The target was the ribosome maturation factor RimM from Betaproteobacteria, or possibly one domain of it. Its binding site was a broad surface of strands and loops, with exposed nonpolar side chains among acidic ones.

Target sequence: MSTPSLDNLIELGAISEAQGLQGQVKVRPHSPDPVALLSSKVVWLSLLPRRSAGALSSTEEATLTQYKVKSAKMHSGNVVLTLDGVSDRDQALALKGARILLDRDAFPKAESDSYYWVDLIGCKAKNLQDEILGDVIDVTENGAHGVIAIGDISTKTIQYLVPFVKEVVRNVDLPNKLLTLDWQSDWV

Starting binder: QSLFDEEDRELFEELLRIRERLKRRRNGPGAERLLRRYRRLNRRIIKRLRKKFRHRRRRFYGRPVKIR

Here is the predicted structure of the unmutated complex.
């Protein structure tokens, strides 16, 4: 249990306060549906060194520390974590402000027809004519379905906005980082 | 919550409607005018969303998105 590749750690929330007297921490999750955080067994905390007045430093490098998760429960829109080695309120308070990261490889398997955004970003997209449309730069939602922004990821230049619907998205091949879309390349 | 405000959604829905008409009218009357409208709308929507994507938070990375 040793490999924190920074590229593979995904930030899922931040510790907002200590919870109770037994060392639990309250986490404000980035997502309103924090599936990966709730199923986590190991997390990484990124915390900037504190100045003598208790304020977090904005100019020094954060430290990254691994913790085993003893329990994770949703409570009123937040996640309450019990972390191994964090057993009283003073220890929990010392973690206030820490960003919480989870190894991508530890995410629960997505349901059929569902995909994590982090897996889609960076995929190549081609159409049914095998023409390359570009890279997936970003994914968002419009209230009814997902929307994929495709273009040049190095310049963040968007060329296509594609609905994430079965009529259009004909194949998602994550091992090969490739999407196949029913979309025209020359309608830009 | 969504990067799309109501106008963004309306424009994108219109873009999708035009796409469906173009698919059915590949060589029919008015196809060229319809394609020019499509291209103009596409550029407009992208321009509106470009700034919004640049400021987006990583708040979606830990949940899956479902193909509808």
């Amino acid at each position: 249990m040793s490999t924190p590749s920074l590229d593979n750690l995904i930030e899922l929330g931040a510790i907002s306060e200590a919870q109770g007297l037994q060392g639990q921490v309250k986490v404000r999750p980035h997502s309103p549906d924090p599936v990966a955080l709730l199923s986590s067994k190991v997390v990484w905390l990124s915390l900037l060194p504190r100045r003598s007045a208790g304020a977090l430093s904005s100019t020094e490098e954060a430290t990254l520390t691994q913790y085993k998760v003893k329990s994770a429960k949703m409570h009123s829109g937040n996640v309450v974590l019990t972390l191994d080695g964090v057993s009283d309120r003073d220890q929990a308070l010392a973690l206030k402000g820490a960003r919480i990261l989870l190894d991508r490889d530890a995410f629960p398997k997505a349901e059929s027809d569902s995909y994590y955004w982090v897996d889609l970003i960076g995929c190549k997209a081609k159409n049914l004519q095998d023409e390359i449309l570009g890279d997936v730069i970003d994914v968002t939602e419009n209230g009814a379905h997902g929307v994929i922004a495709i273009g040049d990821i190095s310049t963040k230049t968007i060329q296509y906005l594609v609905p994430f619907v079965k009529e259009v998205v004909r194949n998602v091949d994550l091992p090969n980082k490739l999407l196949t879309l029913d979309w025209q390349s020359d309608w830009v | 919550q969504s990067l799309f405000d109501e106008e963004d959604r309306e424009l994108f829905e219109e873009l999708l409607r035009i796409r469906e008409r173009l698919k059915r009218r590949r060589n029919g009357p008015g196809a060229e005018r319809l394609l020019r409208r499509y291209r103009r709308l596409n550029r407009r929507i992208i321009k509106r969303l470009r700034k919004k994507f640049r400021h987006r938070r990583r708040r979606f990375y830990g949940r899956p998105v479902k193909i509808r």

The binder's two long helices lay against the target's Val147, Leu161, Pro163 and Trp187, while a short helix and the tail reached toward Tyr115, Trp117 and Phe164. All structures and binding effects here were predicted from computer models, and none was measured. Each mutant was compared with the template, the best design up to that point. Changes were always in the binder, and the contact partners named belong to the target.

## Mutant 1

Leucine 3 to valine, phenylalanine 12 to valine and arginine 19 to histidine came together. Leu3 had touched Thr140, and Phe12 had rested on His145, Val147, Leu161 and Pro163. Arg19 had formed a salt bridge with Asp182 and lain against Trp183 and Trp187.

The modelled interaction got much weaker, so the starting design remained the template. Both valines only grazed the target, and His19 kept the tryptophan contacts but lost Asp182. Shorter side chains probably left gaps, though no single change could be blamed.

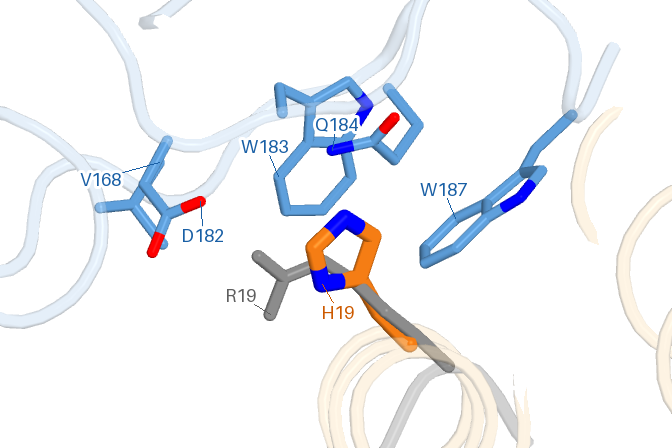
Arginine 19 to histidine near Asp182, Trp183 and Trp187, with the old side chain gray, the new one orange and target residues blue. These views use one predicted model apiece and draw its polar contacts as dashes; the text goes by what most predictions agree on, which may be fewer bonds.

## Mutant 2

Asparagine 42 to alanine altered a second-helix residue that had hydrogen-bonded to the backbone of Gln159.

This mutant underperformed badly in silico and was dropped. Ala42 touched Val188, but a methyl group cannot hydrogen-bond. The binder's Leu35 also lost Trp187, and its Arg39 and Ile46 gave up some contacts, despite new salt bridges from the first helix to Glu167. The asparagine may have helped seat the second helix.

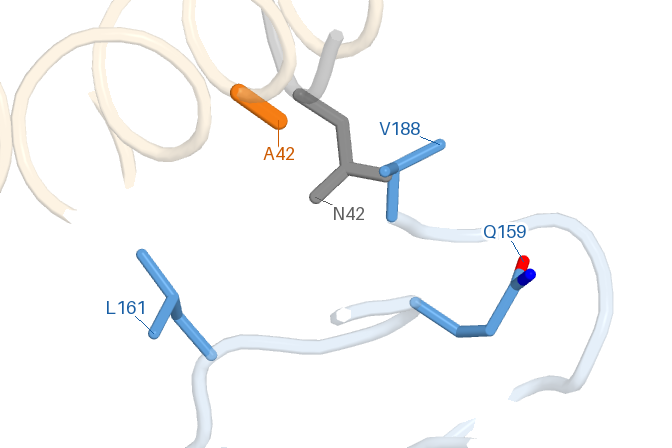
Asparagine 42 to alanine, with the target's Gln159, Leu161 and Val188.

## Mutant 3

Phenylalanine 12 to tryptophan enlarged the ring lying on His145, Val147, Leu161 and Pro163.

The change was predicted to strengthen binding, and this mutant became the template. Trp12 kept the nonpolar contacts, added Val162 and hydrogen-bonded to His145. An indole offers both a broad face and an NH donor, which probably suited this hydrophobic patch with its polar rim.

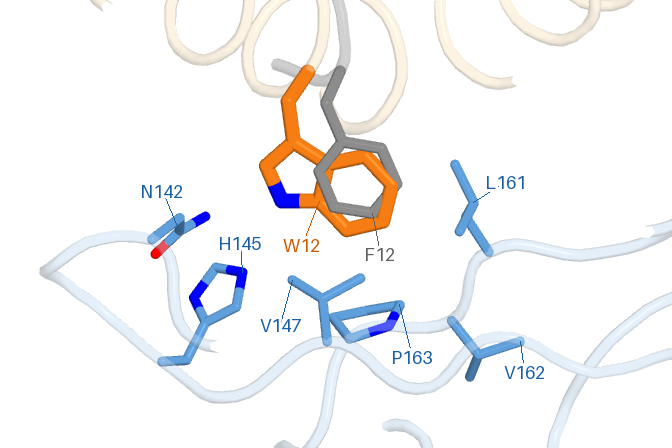
Phenylalanine 12 to tryptophan among the target's His145, Val147, Leu161, Val162 and Pro163.

## Mutant 4

This mutant combined arginine 56 to asparagine, phenylalanine 60 to threonine and proline 64 to leucine. Arg56 had bonded to the Val139 backbone, Phe60 had touched Trp117, and Pro64 had sat against Val35 and Tyr116.

It performed about as well as the template in silico and was not kept. Asn56 had no lasting partner, Thr60 touched Trp117 and Ile121, and Leu64 met Tyr115 and Tyr116. Leucine, having the backbone NH that proline lacks, also bonded to Trp117. Gains and losses may have cancelled.

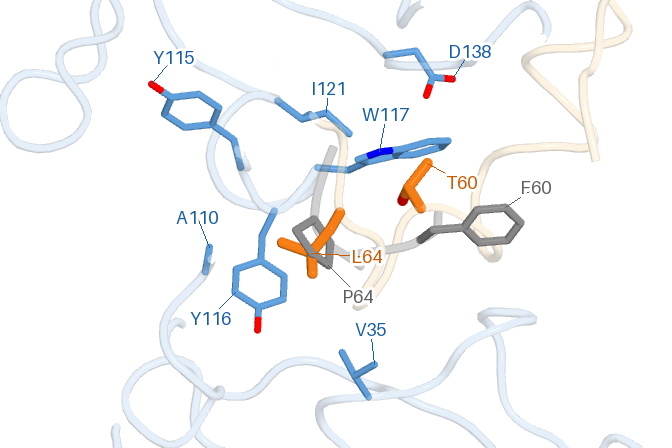
Proline 64 to leucine and phenylalanine 60 to threonine, near the target's Tyr115, Tyr116, Trp117 and Ile121.

## Mutant 5

Valine 65 to isoleucine lengthened a strand residue that had paired its backbone with Tyr115 and touched Trp117, Glu141 and Phe164.

Predicted binding hardly moved, and the template stood. Ile65 kept the same partners while nearby contacts shuffled. Both side chains are β-branched and suit a strand, which probably made them interchangeable.

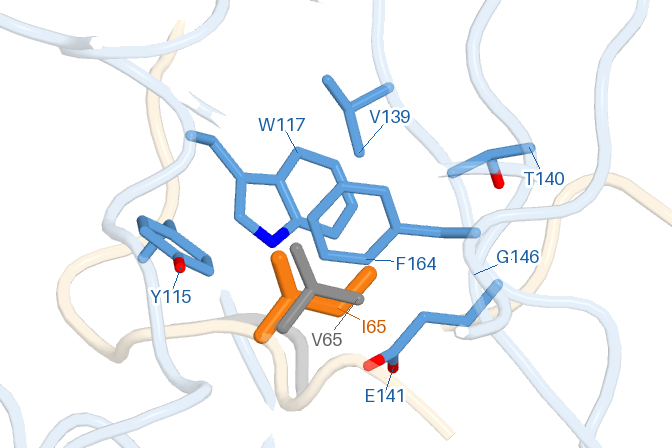
Valine 65 to isoleucine beside the target's Tyr115, Trp117, Glu141 and Phe164.

## Mutant 6

The changes were arginine 19 to tyrosine, arginine 56 to lysine and arginine 59 to tyrosine. In this template, Arg19 had engaged Glu167, the Asp182 backbone, Trp183 and Trp187. Arg56 had bonded to Val139, and Arg59 had only brushed His30.

By the model, the mutant was about as likely to bind as the template, which was retained. Tyr19 stayed on both tryptophans and bonded to the Gln184 backbone. Lys56 found no steady partner, while Tyr59 engaged Ser31 and Pro32. A positive charge at position 19 therefore seemed dispensable in this combination.

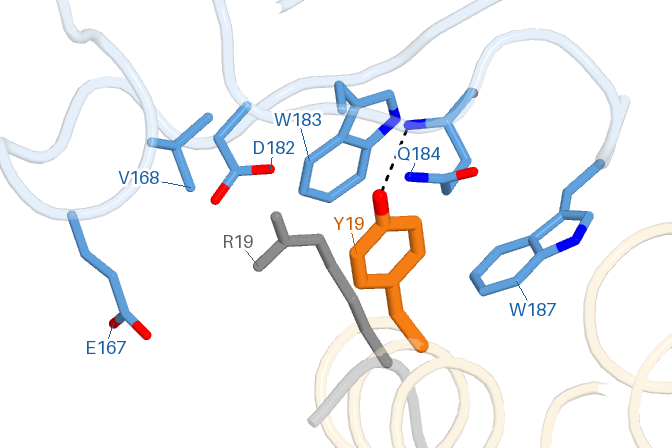
Arginine 19 to tyrosine, with the target's Glu167, Asp182, Trp183, Gln184 and Trp187.

## Mutant 7

Tryptophan 12 to glutamine was joined by arginine 58 to lysine and arginine 63 to threonine. Trp12 had covered the patch around Val147 and Pro163, and Arg58 had engaged Glu11 and His30. Arg63 had touched Asp33, paired with the Trp117 backbone and formed a salt bridge with Glu141.

Together they were predicted to weaken binding and were discarded. Gln12 bonded to Asn142 but left the hydrophobic patch. Lys58 kept its predecessor's partners, and Thr63 bonded to Ser31 and Asp33 but lost Trp117 and Glu141. The missing indole was a plausible cause, though it was not isolated.

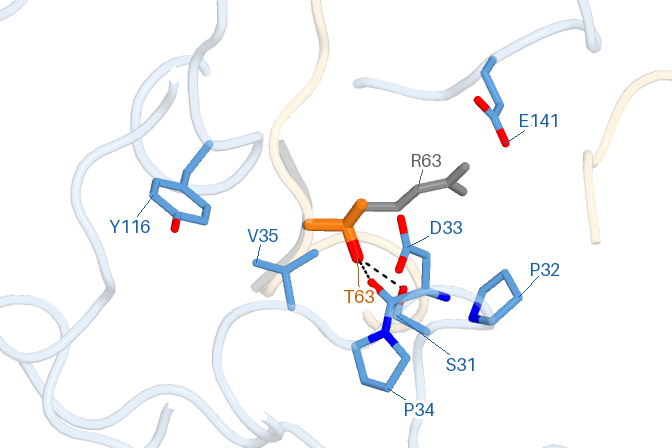
Arginine 63 to threonine near the target's Ser31, Pro32, Asp33 and Glu141.

## Mutant 8

Arginine 19 to glutamate, arginine 26 to glutamate and isoleucine 67 to valine were made at once. Arg19 had bonded to Glu167 and Asp182 beside the tryptophans, and Arg26 had grazed Gln184. Ile67 had paired with the Asp113 backbone and nestled among Tyr115, Phe164 and their neighbours.

The modelled interaction weakened, leaving the template in place. Val67 preserved its contacts, Glu26 had none that lasted, and Glu19 held only the tryptophans. Since neutral tyrosine had been tolerated at 19, negative charge beside an acidic surface was a likelier cause than the lost salt bridge alone.

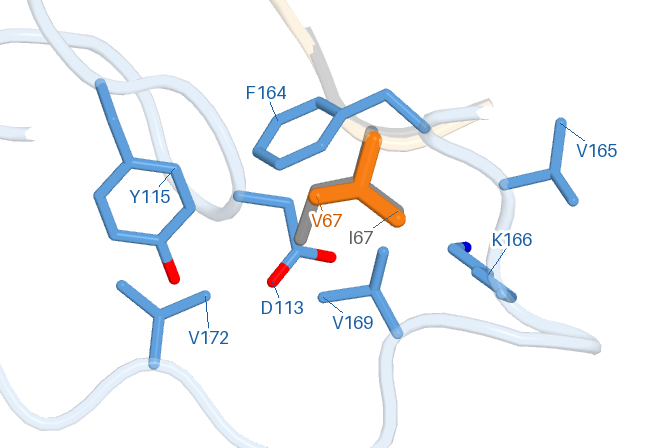
Isoleucine 67 to valine, with the target's Asp113, Tyr115, Phe164 and Val169.

## Mutant 9

Glutamate 20 to arginine reversed a charge that had sat close to the similarly charged Glu167.

The predicted effect was negligible, and the change was not adopted. Arg20 scarcely reached Glu167 and formed no salt bridge. The original repulsion had probably cost little.

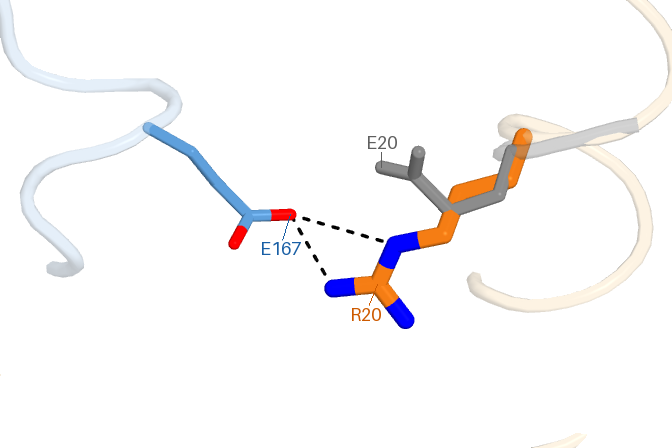
Glutamate 20 to arginine opposite the target's Glu167.

## Mutant 10

This mutant carried arginine 9 to glutamate, glycine 62 to alanine and proline 64 to arginine. Arg9 had skimmed Asn142, Gly62 had been in faint contact with Phe107 and nearby residues, and Pro64 had touched Val35 and Tyr116.

It outperformed the template in silico and replaced it. Glu9 settled against Asn142 and bonded to the Gly143 backbone, and the methyl of Ala62 rested on Phe107. Arg64 kept the proline's partners, added Tyr115 and formed a salt bridge with Asp33. Each side chain appeared to suit its surroundings, but their contributions could not be separated.

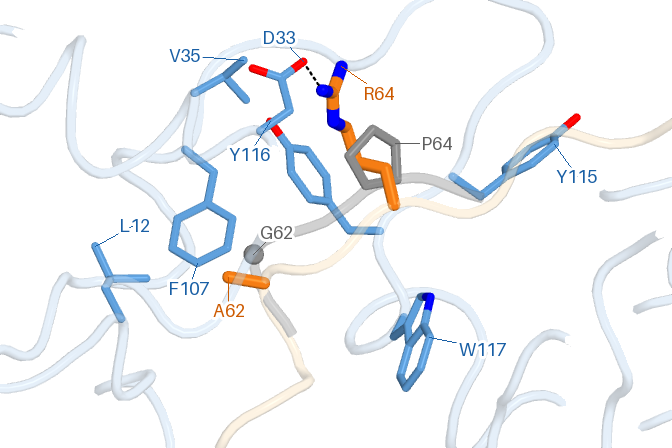
Proline 64 to arginine and glycine 62 to alanine, near the target's Asp33, Val35, Phe107 and Tyr116.

## Mutant 11

Leucine 3 to glutamine, phenylalanine 4 to glutamate and arginine 68 to serine altered both ends of the binder. Leu3 had touched Thr140, and Phe4 had covered Thr140, Asn142 and Val147. Arg68 had lain against His145 and paired with the Phe164 backbone.

The mutant was far less likely to bind, by the model, and was set aside. Gln3 and Glu4 made no steady contacts, and the binder's Ser2 and Glu9 lost their hydrogen bonds. Ser68 retained only the backbone pairing. Polar replacements probably released the N-terminus, although the serine may have contributed too.

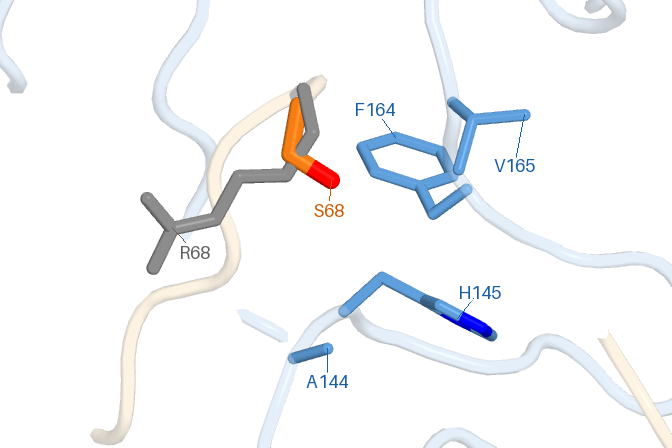
Arginine 68 to serine beside the target's His145 and Phe164.

## Mutant 12

Phenylalanine 4 to methionine replaced the ring covering Thr140, Asn142 and Val147.

The modelled interaction was about as strong as before, so phenylalanine stayed. Met4 touched Thr140 and Asn142, and both it and the binder's Leu3 paired with the Glu141 backbone, while Ser2 and Glu9 lost their bonds. A flexible nonpolar side chain could apparently stand in for the ring.

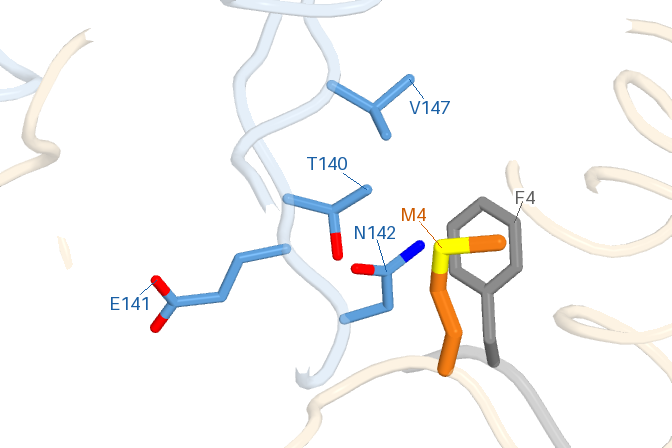
Phenylalanine 4 to methionine, with the target's Thr140, Glu141, Asn142 and Val147.

## Mutant 13

Phenylalanine 4 to isoleucine accompanied arginine 57 to asparagine and tyrosine 61 to methionine. Phe4 had lain on Thr140, Asn142 and Val147. Arg57 had formed a salt bridge with Asp138 and bonded to the Val139 backbone. Tyr61 had touched Ile10, Val118 and Ile121.

Binding was predicted to weaken sharply, and none of the changes was kept. Ile4 preserved its partners, Met61 lost Ile10, and Asn57 had no stable contact. The binder's Ile45 also left Leu161. Losing the arginine's reach and charge was a reasonable suspect, but the other changes could have shared the cost.

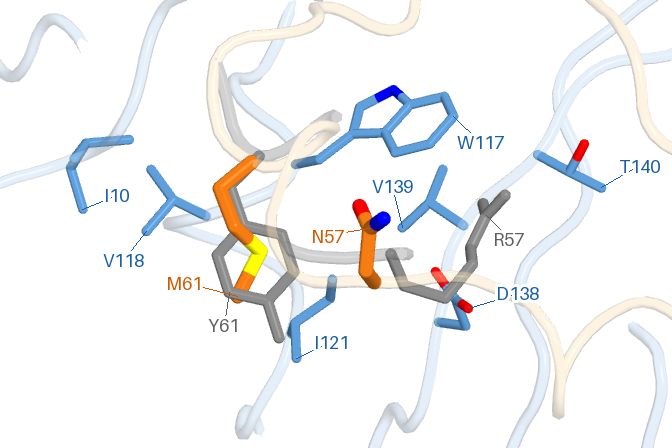
Tyrosine 61 to methionine and arginine 57 to asparagine, near the target's Ile10, Val118, Ile121 and Asp138.

## Mutant 14

Arginine 68 to lysine altered the last residue, which had touched His145 and paired with the Phe164 backbone.

The mutant roughly matched the template in silico without displacing it. Lys68 made the same contacts, suggesting that the guanidinium group was not needed.

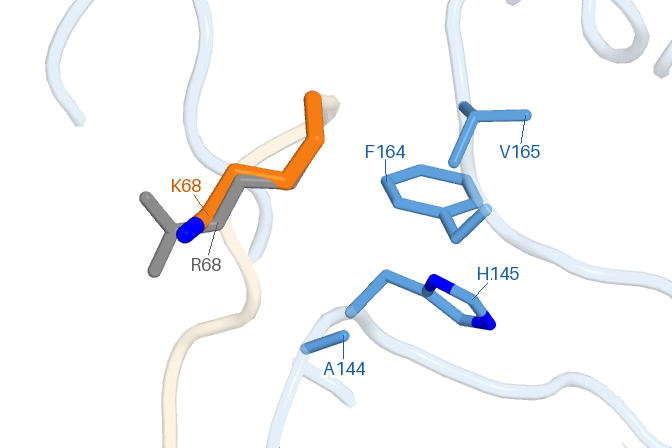
Arginine 68 to lysine next to the target's His145 and Phe164.

## Mutant 15

Here the changes were glutamate 10 to arginine, tyrosine 61 to tryptophan and arginine 63 to threonine. Glu10 had had no steady partner, and Tyr61 had touched Ile10, Val118 and Ile121. Arg63 had engaged His30, Ser31 and Pro32 and paired with the Trp117 backbone.

Predicted binding stayed level, and the template was unchanged. Arg10 also found no partner, Trp61 lost Ile10, and Thr63 held only Trp117. Backbone pairing may have mattered more than the side chain at 63. Because tryptophan also gave up Ile10, that loss seemed unlikely to explain mutant 13.

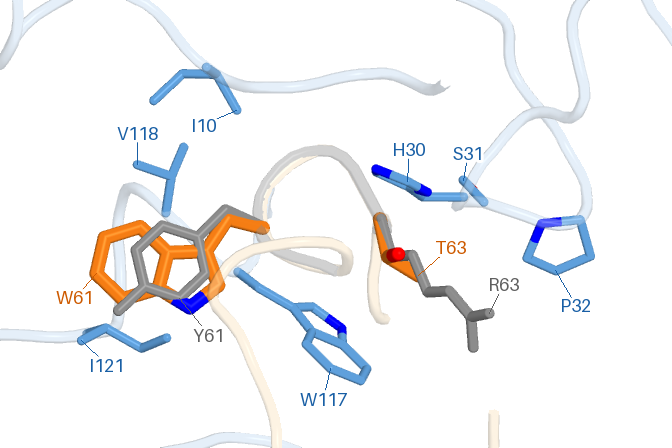
Arginine 63 to threonine and tyrosine 61 to tryptophan, with the target's Pro32, Trp117, Val118 and Ile121.

## Mutant 16

Valine 65 to isoleucine was repeated on the newer template, where Val65 had paired with Tyr115 and touched Trp117, Val139, Glu141 and Phe164.

Again the modelled interaction was essentially unchanged, and valine was retained. Ile65 added contact with Tyr115 and Gly146, but the valine had probably filled the space well enough.

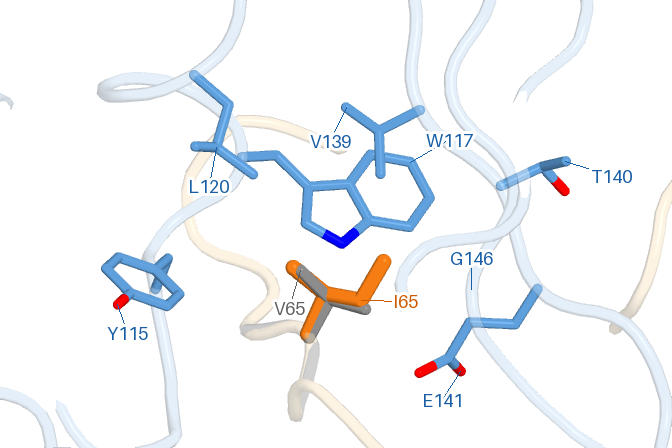
Valine 65 to isoleucine among the target's Tyr115, Trp117, Val139 and Gly146.

## Mutant 17

Phenylalanine 60 to leucine, alanine 62 to valine and arginine 63 to phenylalanine were combined. Phe60 had touched Trp117, and Ala62 had touched Phe107. Arg63 had bonded to the His30 backbone and engaged Ser31, Pro32 and Trp117.

This mutant underperformed in silico and was not kept. Leu60 stayed on Trp117, Val62 added Leu12, and Phe63 kept its neighbours but lost the His30 hydrogen bond. The contacts did not explain the decline, since that bond had also vanished in mutant 15 without an overall penalty.

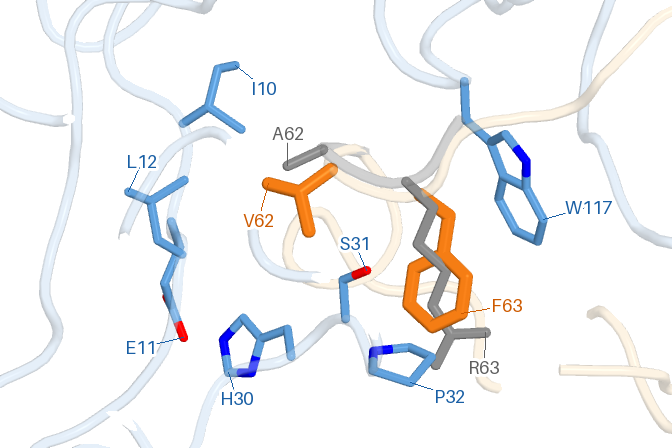
Arginine 63 to phenylalanine and alanine 62 to valine, near the target's Leu12, His30, Pro32 and Trp117.

## The resulting design and the target's preferences

Mutant 10 was the best design overall and outperformed the starting binder in silico, with a confidently modelled interface. It carried arginine 9 to glutamate, phenylalanine 12 to tryptophan, glycine 62 to alanine and proline 64 to arginine.

Final binder: QSLFDEEDEELWEELLRIRERLKRRRNGPGAERLLRRYRRLNRRIIKRLRKKFRHRRRRFYARRVKIR

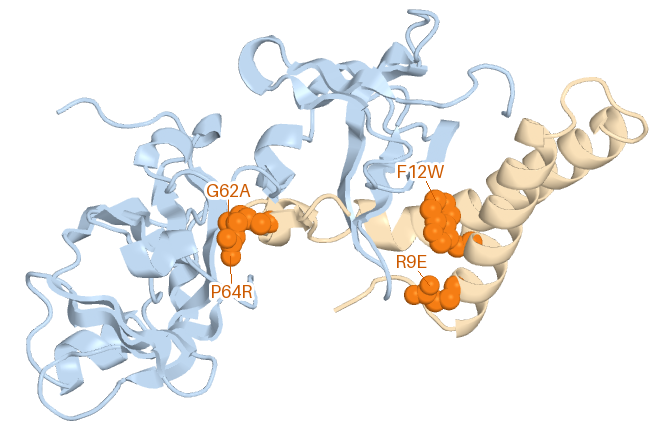
The final complex, with the target pale blue, the binder pale orange and side chains that differ from the start as orange spheres.

The predictions favored a large aromatic at binder position 12, best of all tryptophan, over the target's Val147, Leu161 and Pro163. They also favored keeping Asn42 over alanine, although its bond to Gln159 did not persist in the final model. These were the clearest preferences, because each rested on a single change.

Grouped changes pointed to nonpolar residues at binder positions 3 and 4, arginine or tyrosine at 19 against the target's Trp183 and Trp187, and Arg57 opposite its Asp138. The binder's Glu9, Ala62 and Arg64 were favored as a set. Its tail consistently paired with the target's backbone, accepting valine or isoleucine at 65 and arginine or lysine at 68.

The predictions argued against small or polar side chains at 12, polar ones at 3 and 4, and glutamate at 19 beside the target's Glu167 and Asp182, though each was tried only alongside other changes. Added nonpolar contact alone did not ensure stronger predicted binding.